# A minibinder against Streptomyces cysteine dioxygenase

The target is cysteine dioxygenase from Streptomyces.

Target sequence: MQPPREHPVTVAEFAGLACSIAADRSQWEHLVAYDATTRWNHLLRTGPGYEAWLLSWVPGQGSGLHDHGRSSGVLTVLVGTLTERTGRGMRALSEGAQRVFAPGYVHEVVNDTLEPAASLHVYYPGLTEMPMHTSGRCAAHTDPRPVNA

Starting minibinder: QKYRFITPTFEKAEDFNKIAAKVEKEYNYVVDINKGKIDGKDYEVYDFYDMETGELISRLPLLLN

Predicted structure:
């Protein structure tokens, strides 16, 4: 009997999982909703060591600057366009674009377009925290907001 | 005619994985993954960046079937 193991996740395996979910629109398209008052999110599924989340972004909504604790992540744009901001600049992420990041990656995601957007976020391991890096705020502050990016 | 990051293409996942595993072990990475054509063939192109310096570590094009 083999001992339980942590499921190893390479970048390609991680991106492949996200791509397979994104490609099968029947798994997510009917679930996506938009909420102008509270940024919408939905836990789509959990699997061995991972969580997959759907997020939507009406124009102007953003995550704030954050990291993902010890989790790696892959962000896949499903609908529309998002902007990723870091200390090094900005990158537009069009529909189908994927960003895979190791633990400790600090970024902010925002919809600075005039059209709605949606994204798939897979975290490995699943999120236990999402520390905020807000300008001018104490690092000890806890952000009460839900999973955002 | 400046090509900033031209690397060999990979037809076999085994060869790709060997190089990718070294980068994934040695660096705190962020990766862009895009599809593209090279010499008429379809590739999934992995651009590995060092998250701390922002420099491109490696570009690894893997052949799609």
């Amino acid at each position: 009997m083999q001992p339980p193991r942590e499921h190893p996740v390479t970048v390609a395996e991680f991106a492949g999982l996200a791509c397979s979910i994104a490609a099968d629109r029947s798994q997510w398209e009917h679930l996506v909703a938009y909420d102008a008052t509270t940024r919408w999110n939905h836990l789509l599924r959990t699997g061995p060591g991972y969580e997959a989340w759907l997020l939507s972004w009406v124009p102007g909504q953003g995550s704030g600057l954050h990291d993902h604790g010890r989790s790696s992540g892959v962000l896949t744009v499903l609908v529309g366009t998002l902007t990723e901001r870091t200390g090094r600049g900005m990158r537009a992420l069009s529909e189908g674009a994927q960003r895979v990041f190791a633990p400790g990656y600090v970024h902010e995601v925002v919809n600075d377009t005039l059209e709605p957007a949606a994204s798939l976020h897979v975290y490995y391991p699943g999120l236990t925290e999402m520390p905020m890096h807000t300008s001018g705020r104490c690092a000890a502050h806890t952000d009460p907001r839900p999973v955002n990016a | 005619q400046k090509y900033r990051f031209i690397t060999p293409t990979f037809e076999k996942a085994e060869d790709f994985n060997k190089i990718a595993a070294k980068v994934e072990k040695e660096y705190n990475y962020v990766v862009d993954i895009n599809k593209g054509k090279i010499d008429g063939k379809d590739y999934e192109v992995y651009d590995f960046y060092d998250m701390e310096t922002g420099e491109l570590i490696s570009r690894l094009p893997l052949l799609l079937n």

Every structure and outcome here reflects a computational prediction of the interface, and none comes from an experiment.

## Around Val11 of the target

The first variant changes binder Tyr29 to His and Glu52 to Trp, and it is predicted to diminish binding relative to the starting design. That design remains the template, the best sequence so far and the one on which the next mutations are made. Tyr29, in the binder's first strand, rests against target Val11 and Ala102 and shares a backbone hydrogen bond with Ala102. Histidine keeps the bond but loses the packing, and binder Met51 also loses contact with target Ala102. At loop position 52, either residue bonds to target Arg88 through its backbone. The lost nonpolar contact is a plausible cause, although the two mutations cannot be judged separately.

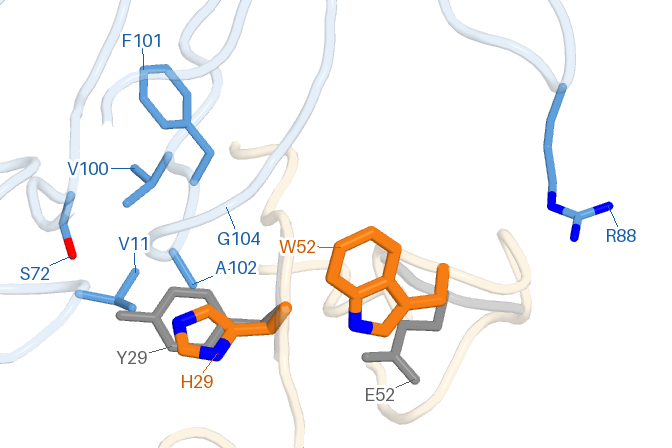
Binder Tyr29 to His and Glu52 to Trp, with old side chains in gray, new ones in orange and target residues, including Val11, Arg88 and Ala102, in blue. Each close-up shows one of several predicted models, with close polar atoms joined by dashes; the text goes by what most predictions agree on, which may be fewer bonds.

Changing binder Phe48 to Tyr is predicted to boost binding, and this variant becomes the template. The residue lies in the second strand, and its ring leans on target Val11 both before and after the mutation. Tyrosine preserves an aromatic face suited to valine's methyl groups and adds a hydroxyl. No new bond to the target appears, so the contacts leave the gain unexplained.

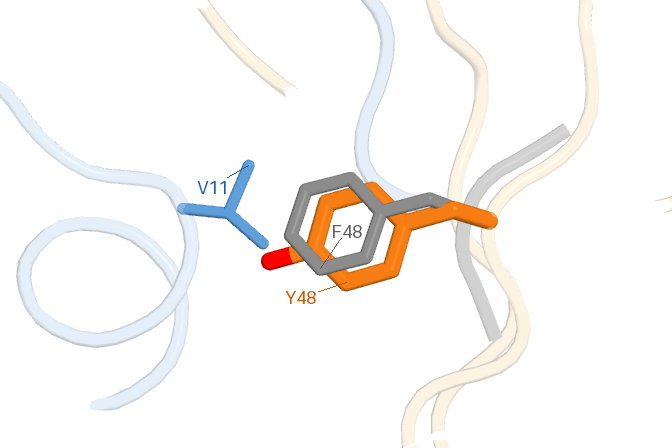
Binder Phe48 to Tyr, beside target Val11.

With binder Glu24 changed to Ile, the modelled interface deteriorates sharply. The glutamate extends from the first helix to lie against target Val11 and form a hydrogen bond with its backbone. Isoleucine has no polar group for that bond and only grazes the valine. The backbone bond from binder Glu52 to target Arg88 disappears too. A hydrophobic neighbor on the target does not necessarily call for a hydrophobic replacement.

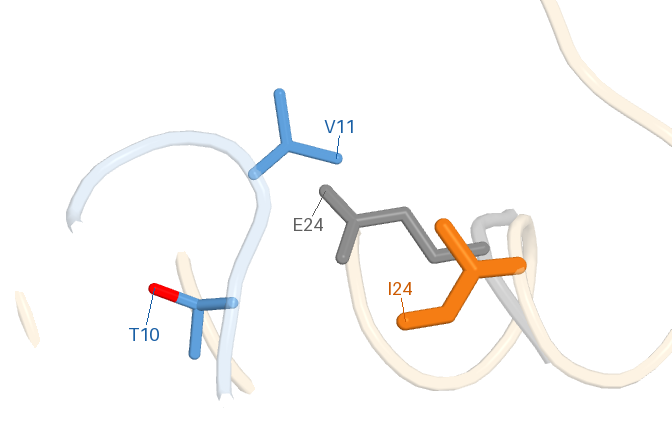
Binder Glu24 to Ile, with target Thr10 and Val11.

Mutating the same Glu24 to Lys is predicted to impair binding severely. Lysine bonds to the backbone of target Val9 but gives up both interactions with Val11, while binder Met51 loses its contact with target Ala102. A carboxylate accepts hydrogen bonds, whereas an ammonium group donates them, so the two need different partners. Lysine and isoleucine both remove the negative charge, which suggests that this site prefers an acidic side chain.

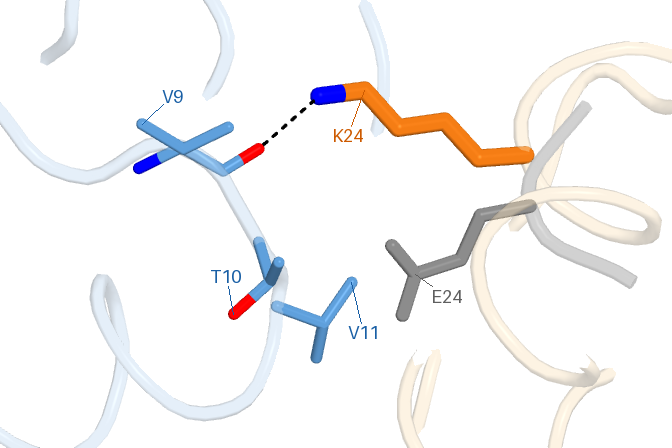
Binder Glu24 to Lys, with target Val9, Thr10 and Val11.

## Polar groups across the interface

When binder Asp32 is changed to Trp, the modelled interaction gets much weaker. In the template, this first-strand aspartate sits against target Arg91 and forms a salt bridge with it. Tryptophan is neutral and far bulkier, and the variant cannot be placed reliably on the target. Loss of the charge pair and crowding are both reasonable explanations, but there are no dependable new contacts to distinguish them.

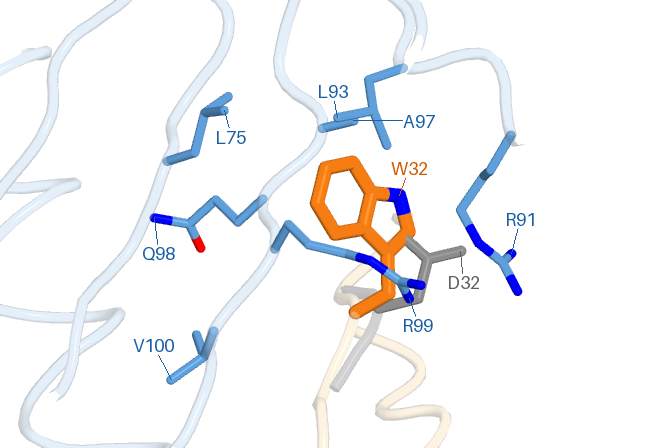
Binder Asp32 to Trp, overlaid on the template's pose, among target residues including Arg91, Gln98 and Arg99.

The pairing of binder Glu24 to Gln with Glu52 to Asn is predicted to be strongly deleterious. The contacts do not show why: Gln24 retains the hydrogen bond and the packing at target Val11, and Asn52 retains the backbone bond to target Arg88. Each mutation removes a negative charge, so electrostatics may contribute. That would agree with the other replacements of Glu24, although here the change at position 52 could also be responsible.

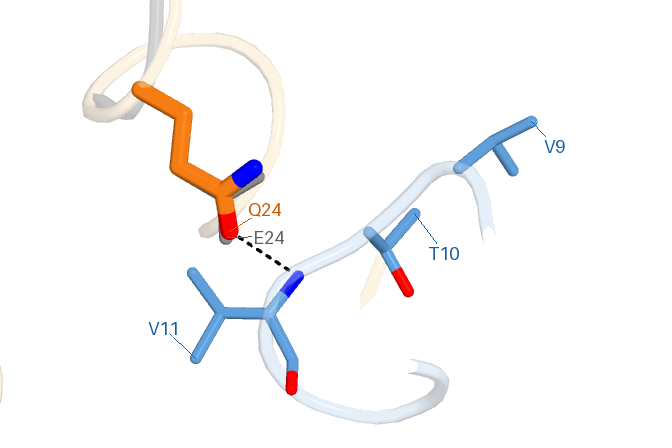
Binder Glu24 to Gln, with target Val9, Thr10 and Val11.

Binder Tyr29 to Phe is predicted to diminish binding. Phenylalanine still lies against target Val11 and Ala102 and keeps the backbone bond to Ala102, so no lost contact accounts for the result. Like the earlier histidine, it lacks the phenolic hydroxyl. That group seems to matter even without an identified partner on the target.

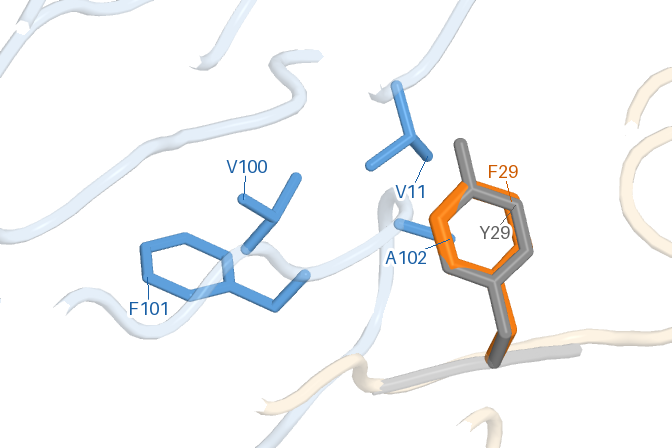
Binder Tyr29 to Phe, with target Val11, Val100, Phe101 and Ala102.

A variant combining binder Asp32 to Glu and Met51 to Ile makes the modelled interaction weaker. The longer acid keeps its salt bridge and packing with target Arg91 and also reaches Arg99. In the binder's loop, Met51 spans target Ala102, Gly104 and Tyr105, whereas the shorter, branched isoleucine meets only Tyr105. Methionine's flexibility may let it follow this target loop more closely, but neither mutation is tested alone.

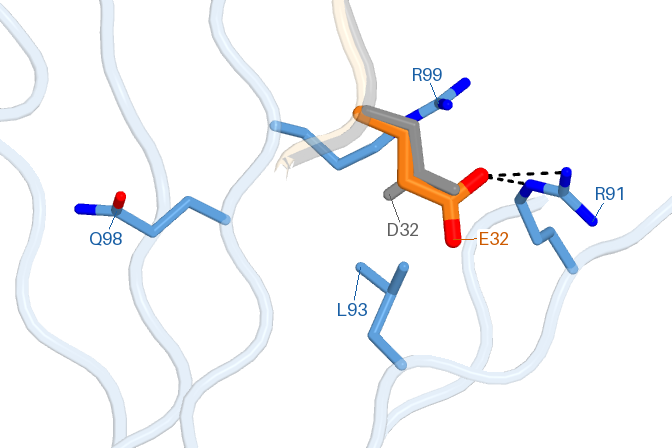
Binder Asp32 to Glu, with target Arg91, Leu93, Gln98 and Arg99.

## The margin beside the target helix

Shortening binder Glu44 to Asp is predicted to impair binding greatly. This second-strand residue has no consistent contact with the target, yet the variant has no well-defined position in the complex. The charge is unchanged, and the interface contacts offer no explanation. The extra reach of glutamate may serve the binder's own structure.

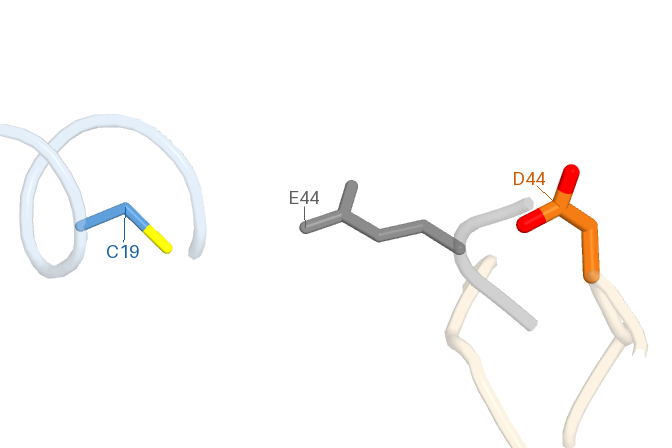
Binder Glu44 to Asp, superimposed on the template's pose, with target Cys19.

On changing binder Phe16 to Tyr, the modelled interface deteriorates markedly. Phe16, in the first helix, only brushes target Ala12, and with tyrosine the placement of the binder becomes uncertain. So light a contact hardly explains the loss; perhaps the hydroxyl is poorly accommodated in the fold. The same substitution is favorable at position 48, which shows how much its effect depends on the surroundings.

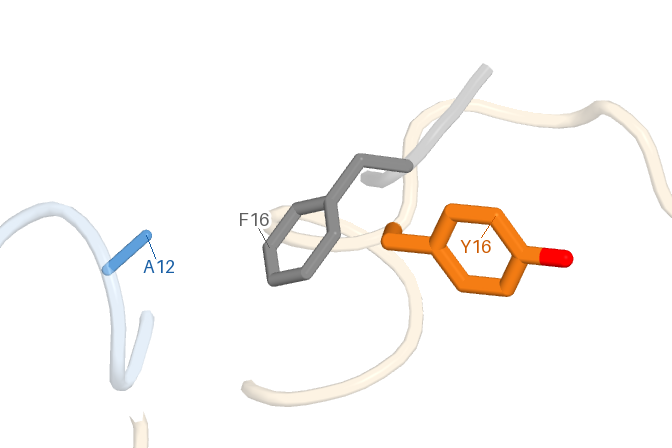
Binder Phe16 to Tyr, overlaid on the template's pose, with target Ala12.

## Along the paired strands

Trimming binder Ile33 to Ala is predicted to be highly deleterious. Ile33 shares a backbone hydrogen bond with target Gln98, part of the pairing between the binder's first strand and a target strand. Alanine could in principle make the same bond, but the variant yields no trustworthy complex. Isoleucine favors strand conformations and offers more nonpolar surface, and either property may help support the pairing.

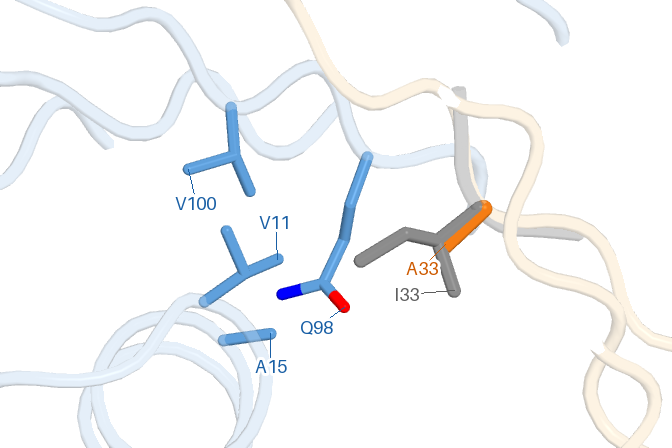
Binder Ile33 to Ala, set onto the template's pose, with target Val11, Ala15, Gln98 and Val100.

Together, binder Asn28 to Pro and Val31 to Ile are predicted to improve binding, and both join Tyr48 in the template. Position 31 keeps its backbone bond to target Val100, while its side-chain contact shifts from target Val11 to Val100. Binder Ile33 now also settles against that valine. Loop position 28 has no persistent target contact as either residue, though proline may stiffen the approach to the strand.

The gain comes despite several losses: binder Glu24 no longer bonds to the backbone of target Val11, binder Tyr46 leaves Val11, and binder Asp32 stops packing against target Arg91. The preference for Glu24 therefore probably involves more than its hydrogen bond. Better nonpolar coverage of target Val100 may outweigh these losses, but the credit belongs to the two mutations jointly.

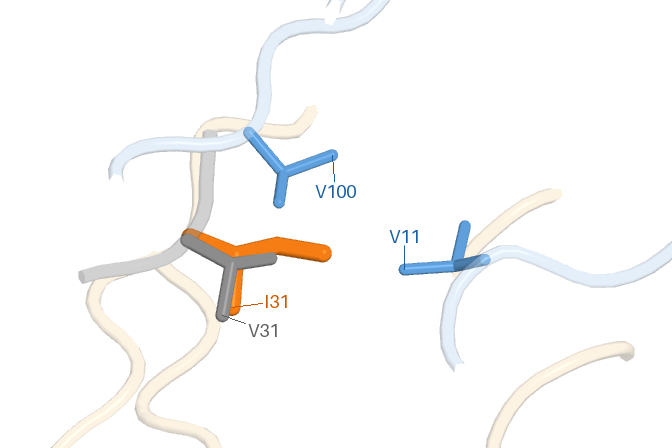
Binder Val31 to Ile, with target Val11 and Val100.

With binder Ile31 changed to Phe and Glu52 to Ile, the modelled interaction gets far weaker. In the template, Ile31 supplies a backbone bond and side-chain contact to target Val100, while Glu52 only skims target Arg88. The variant has no reliable arrangement on the target. A rigid ring may be too large at position 31, though the loss of charge at position 52 is another possible cause.

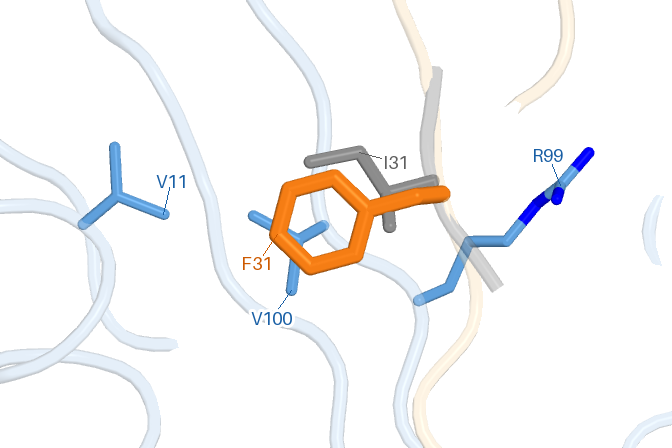
Binder Ile31 to Phe, with target Val11, Arg99 and Val100.

Binder Lys35 to Arg is predicted to be neutral and is not carried forward. The lysine, farther along the first strand, makes no lasting target contact, and arginine only just reaches target Cys19. Binder Glu52 regains its backbone bond to target Arg88 without a net benefit. This peripheral site appears to accept either long, positive side chain.

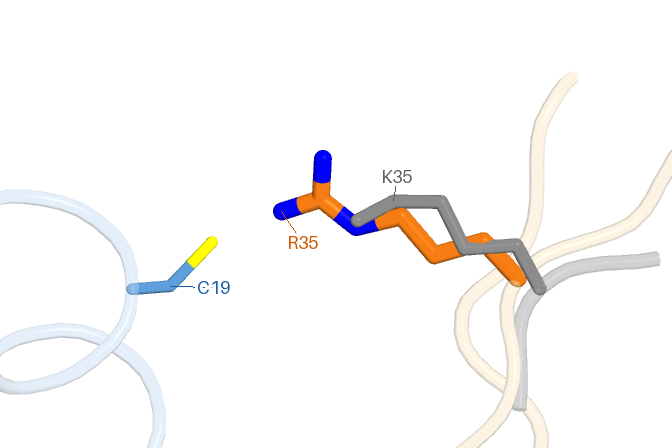
Binder Lys35 to Arg, near target Cys19.

Changing binder Ile33 to His is predicted to impair binding. Histidine preserves the backbone bond to target Gln98, adds another hydrogen bond to that residue and lies against it, but abandons the contact with target Val100. The new polar interaction apparently does not make up for the missing isoleucine. As with alanine, the result suggests that a branched, nonpolar strand former suits this position.

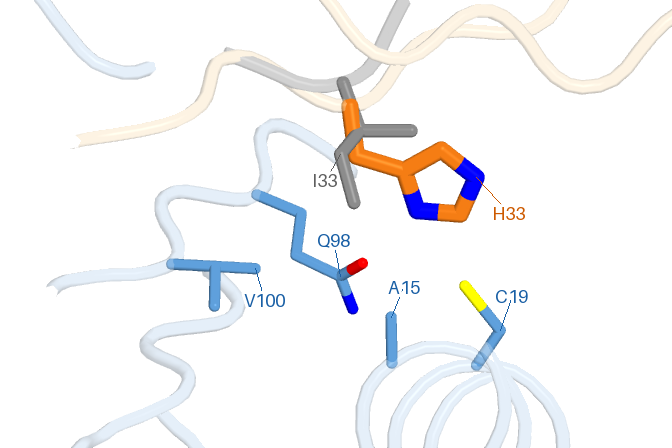
Binder Ile33 to His, with target Ala15, Cys19, Gln98 and Val100.

When binder Glu24 to Met is combined with Ile33 to Phe, the modelled interface deteriorates drastically. The original residues rest on target Val11 and Val100, respectively, and the variant's placement is too uncertain to assign new contacts. Both replacements are hydrophobic, but one removes an acid and the other exchanges a branched side chain for a broad ring. Earlier variants show that both positions are sensitive, so either could account for the loss.

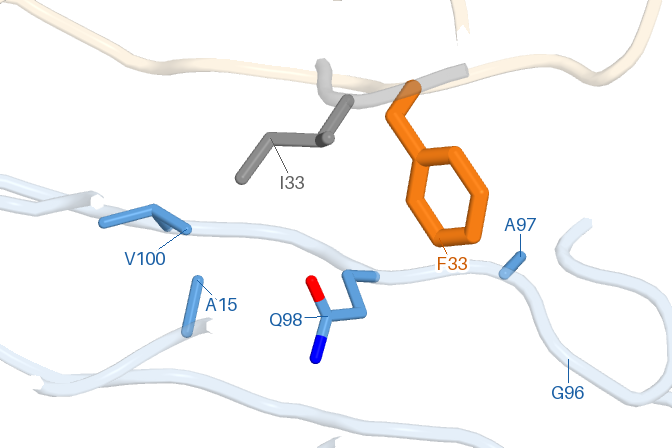
Binder Ile33 to Phe, among target residues including Ala15, Gln98 and Val100.

## Where the helices meet

Mutating binder Asn17 to Asp leaves predicted binding essentially unchanged, and the template keeps asparagine. In the first helix, Asn17 makes only glancing contact with target Thr10 and Ala12. Aspartate brings a negative charge close to target Glu13, while binder Phe16 gains firmer contact with target Ala12. Repulsion and added packing may offset each other, or both may be minor.

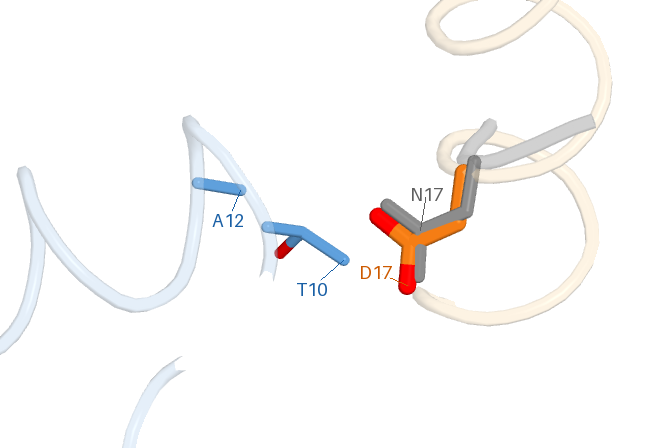
Binder Asn17 to Asp, with target Thr10 and Ala12.

## The interface as a whole

The best design carries Asn28 to Pro, Val31 to Ile and Phe48 to Tyr. Together these are predicted to improve binding greatly over the starting design, and the interface is modelled with confidence.

Final minibinder: QKYRFITPTFEKAEDFNKIAAKVEKEYPYVIDINKGKIDGKDYEVYDYYDMETGELISRLPLLLN

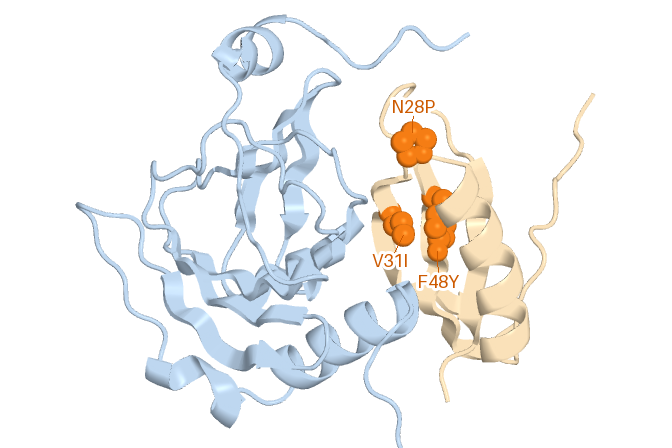
The final complex, with the target in pale blue, the binder in pale orange and side chains that differ from the start as orange spheres.

The predictions favor a binder strand whose positions 29, 31 and 33 pair through the backbone with target Ala102, Val100 and Gln98. Along it, they prefer tyrosine at 29, against target Val11 and Ala102, and branched aliphatic residues at 31 and 33, with isoleucines covering target Val100. Binder Val30 meets target Arg99, Phe101 and Tyr105, although no alternative is tested. A short acid at binder position 32 forms salt bridges with target Arg91 and Arg99.

Around this strand, the favored design places Glu24 against target Val11, Tyr46 against target Ala12 and a flexible Met51 across target Ala102, Gly104 and Tyr105, while the backbone of binder Thr53 bonds to target Arg88. Tyrosine is preferred to phenylalanine at binder position 48, and Pro28 is supported only in combination with Ile31.

In the binder, the predictions argue against removing the acid at 24, dropping the hydroxyl at 29, putting a bulky neutral residue at 32, or making 33 small or polar. Phenylalanine at 31 or 33 is suspect, though each appears only alongside another mutation. They also favor keeping Phe16 and Glu44, where even conservative changes are costly despite little or no contact with the target.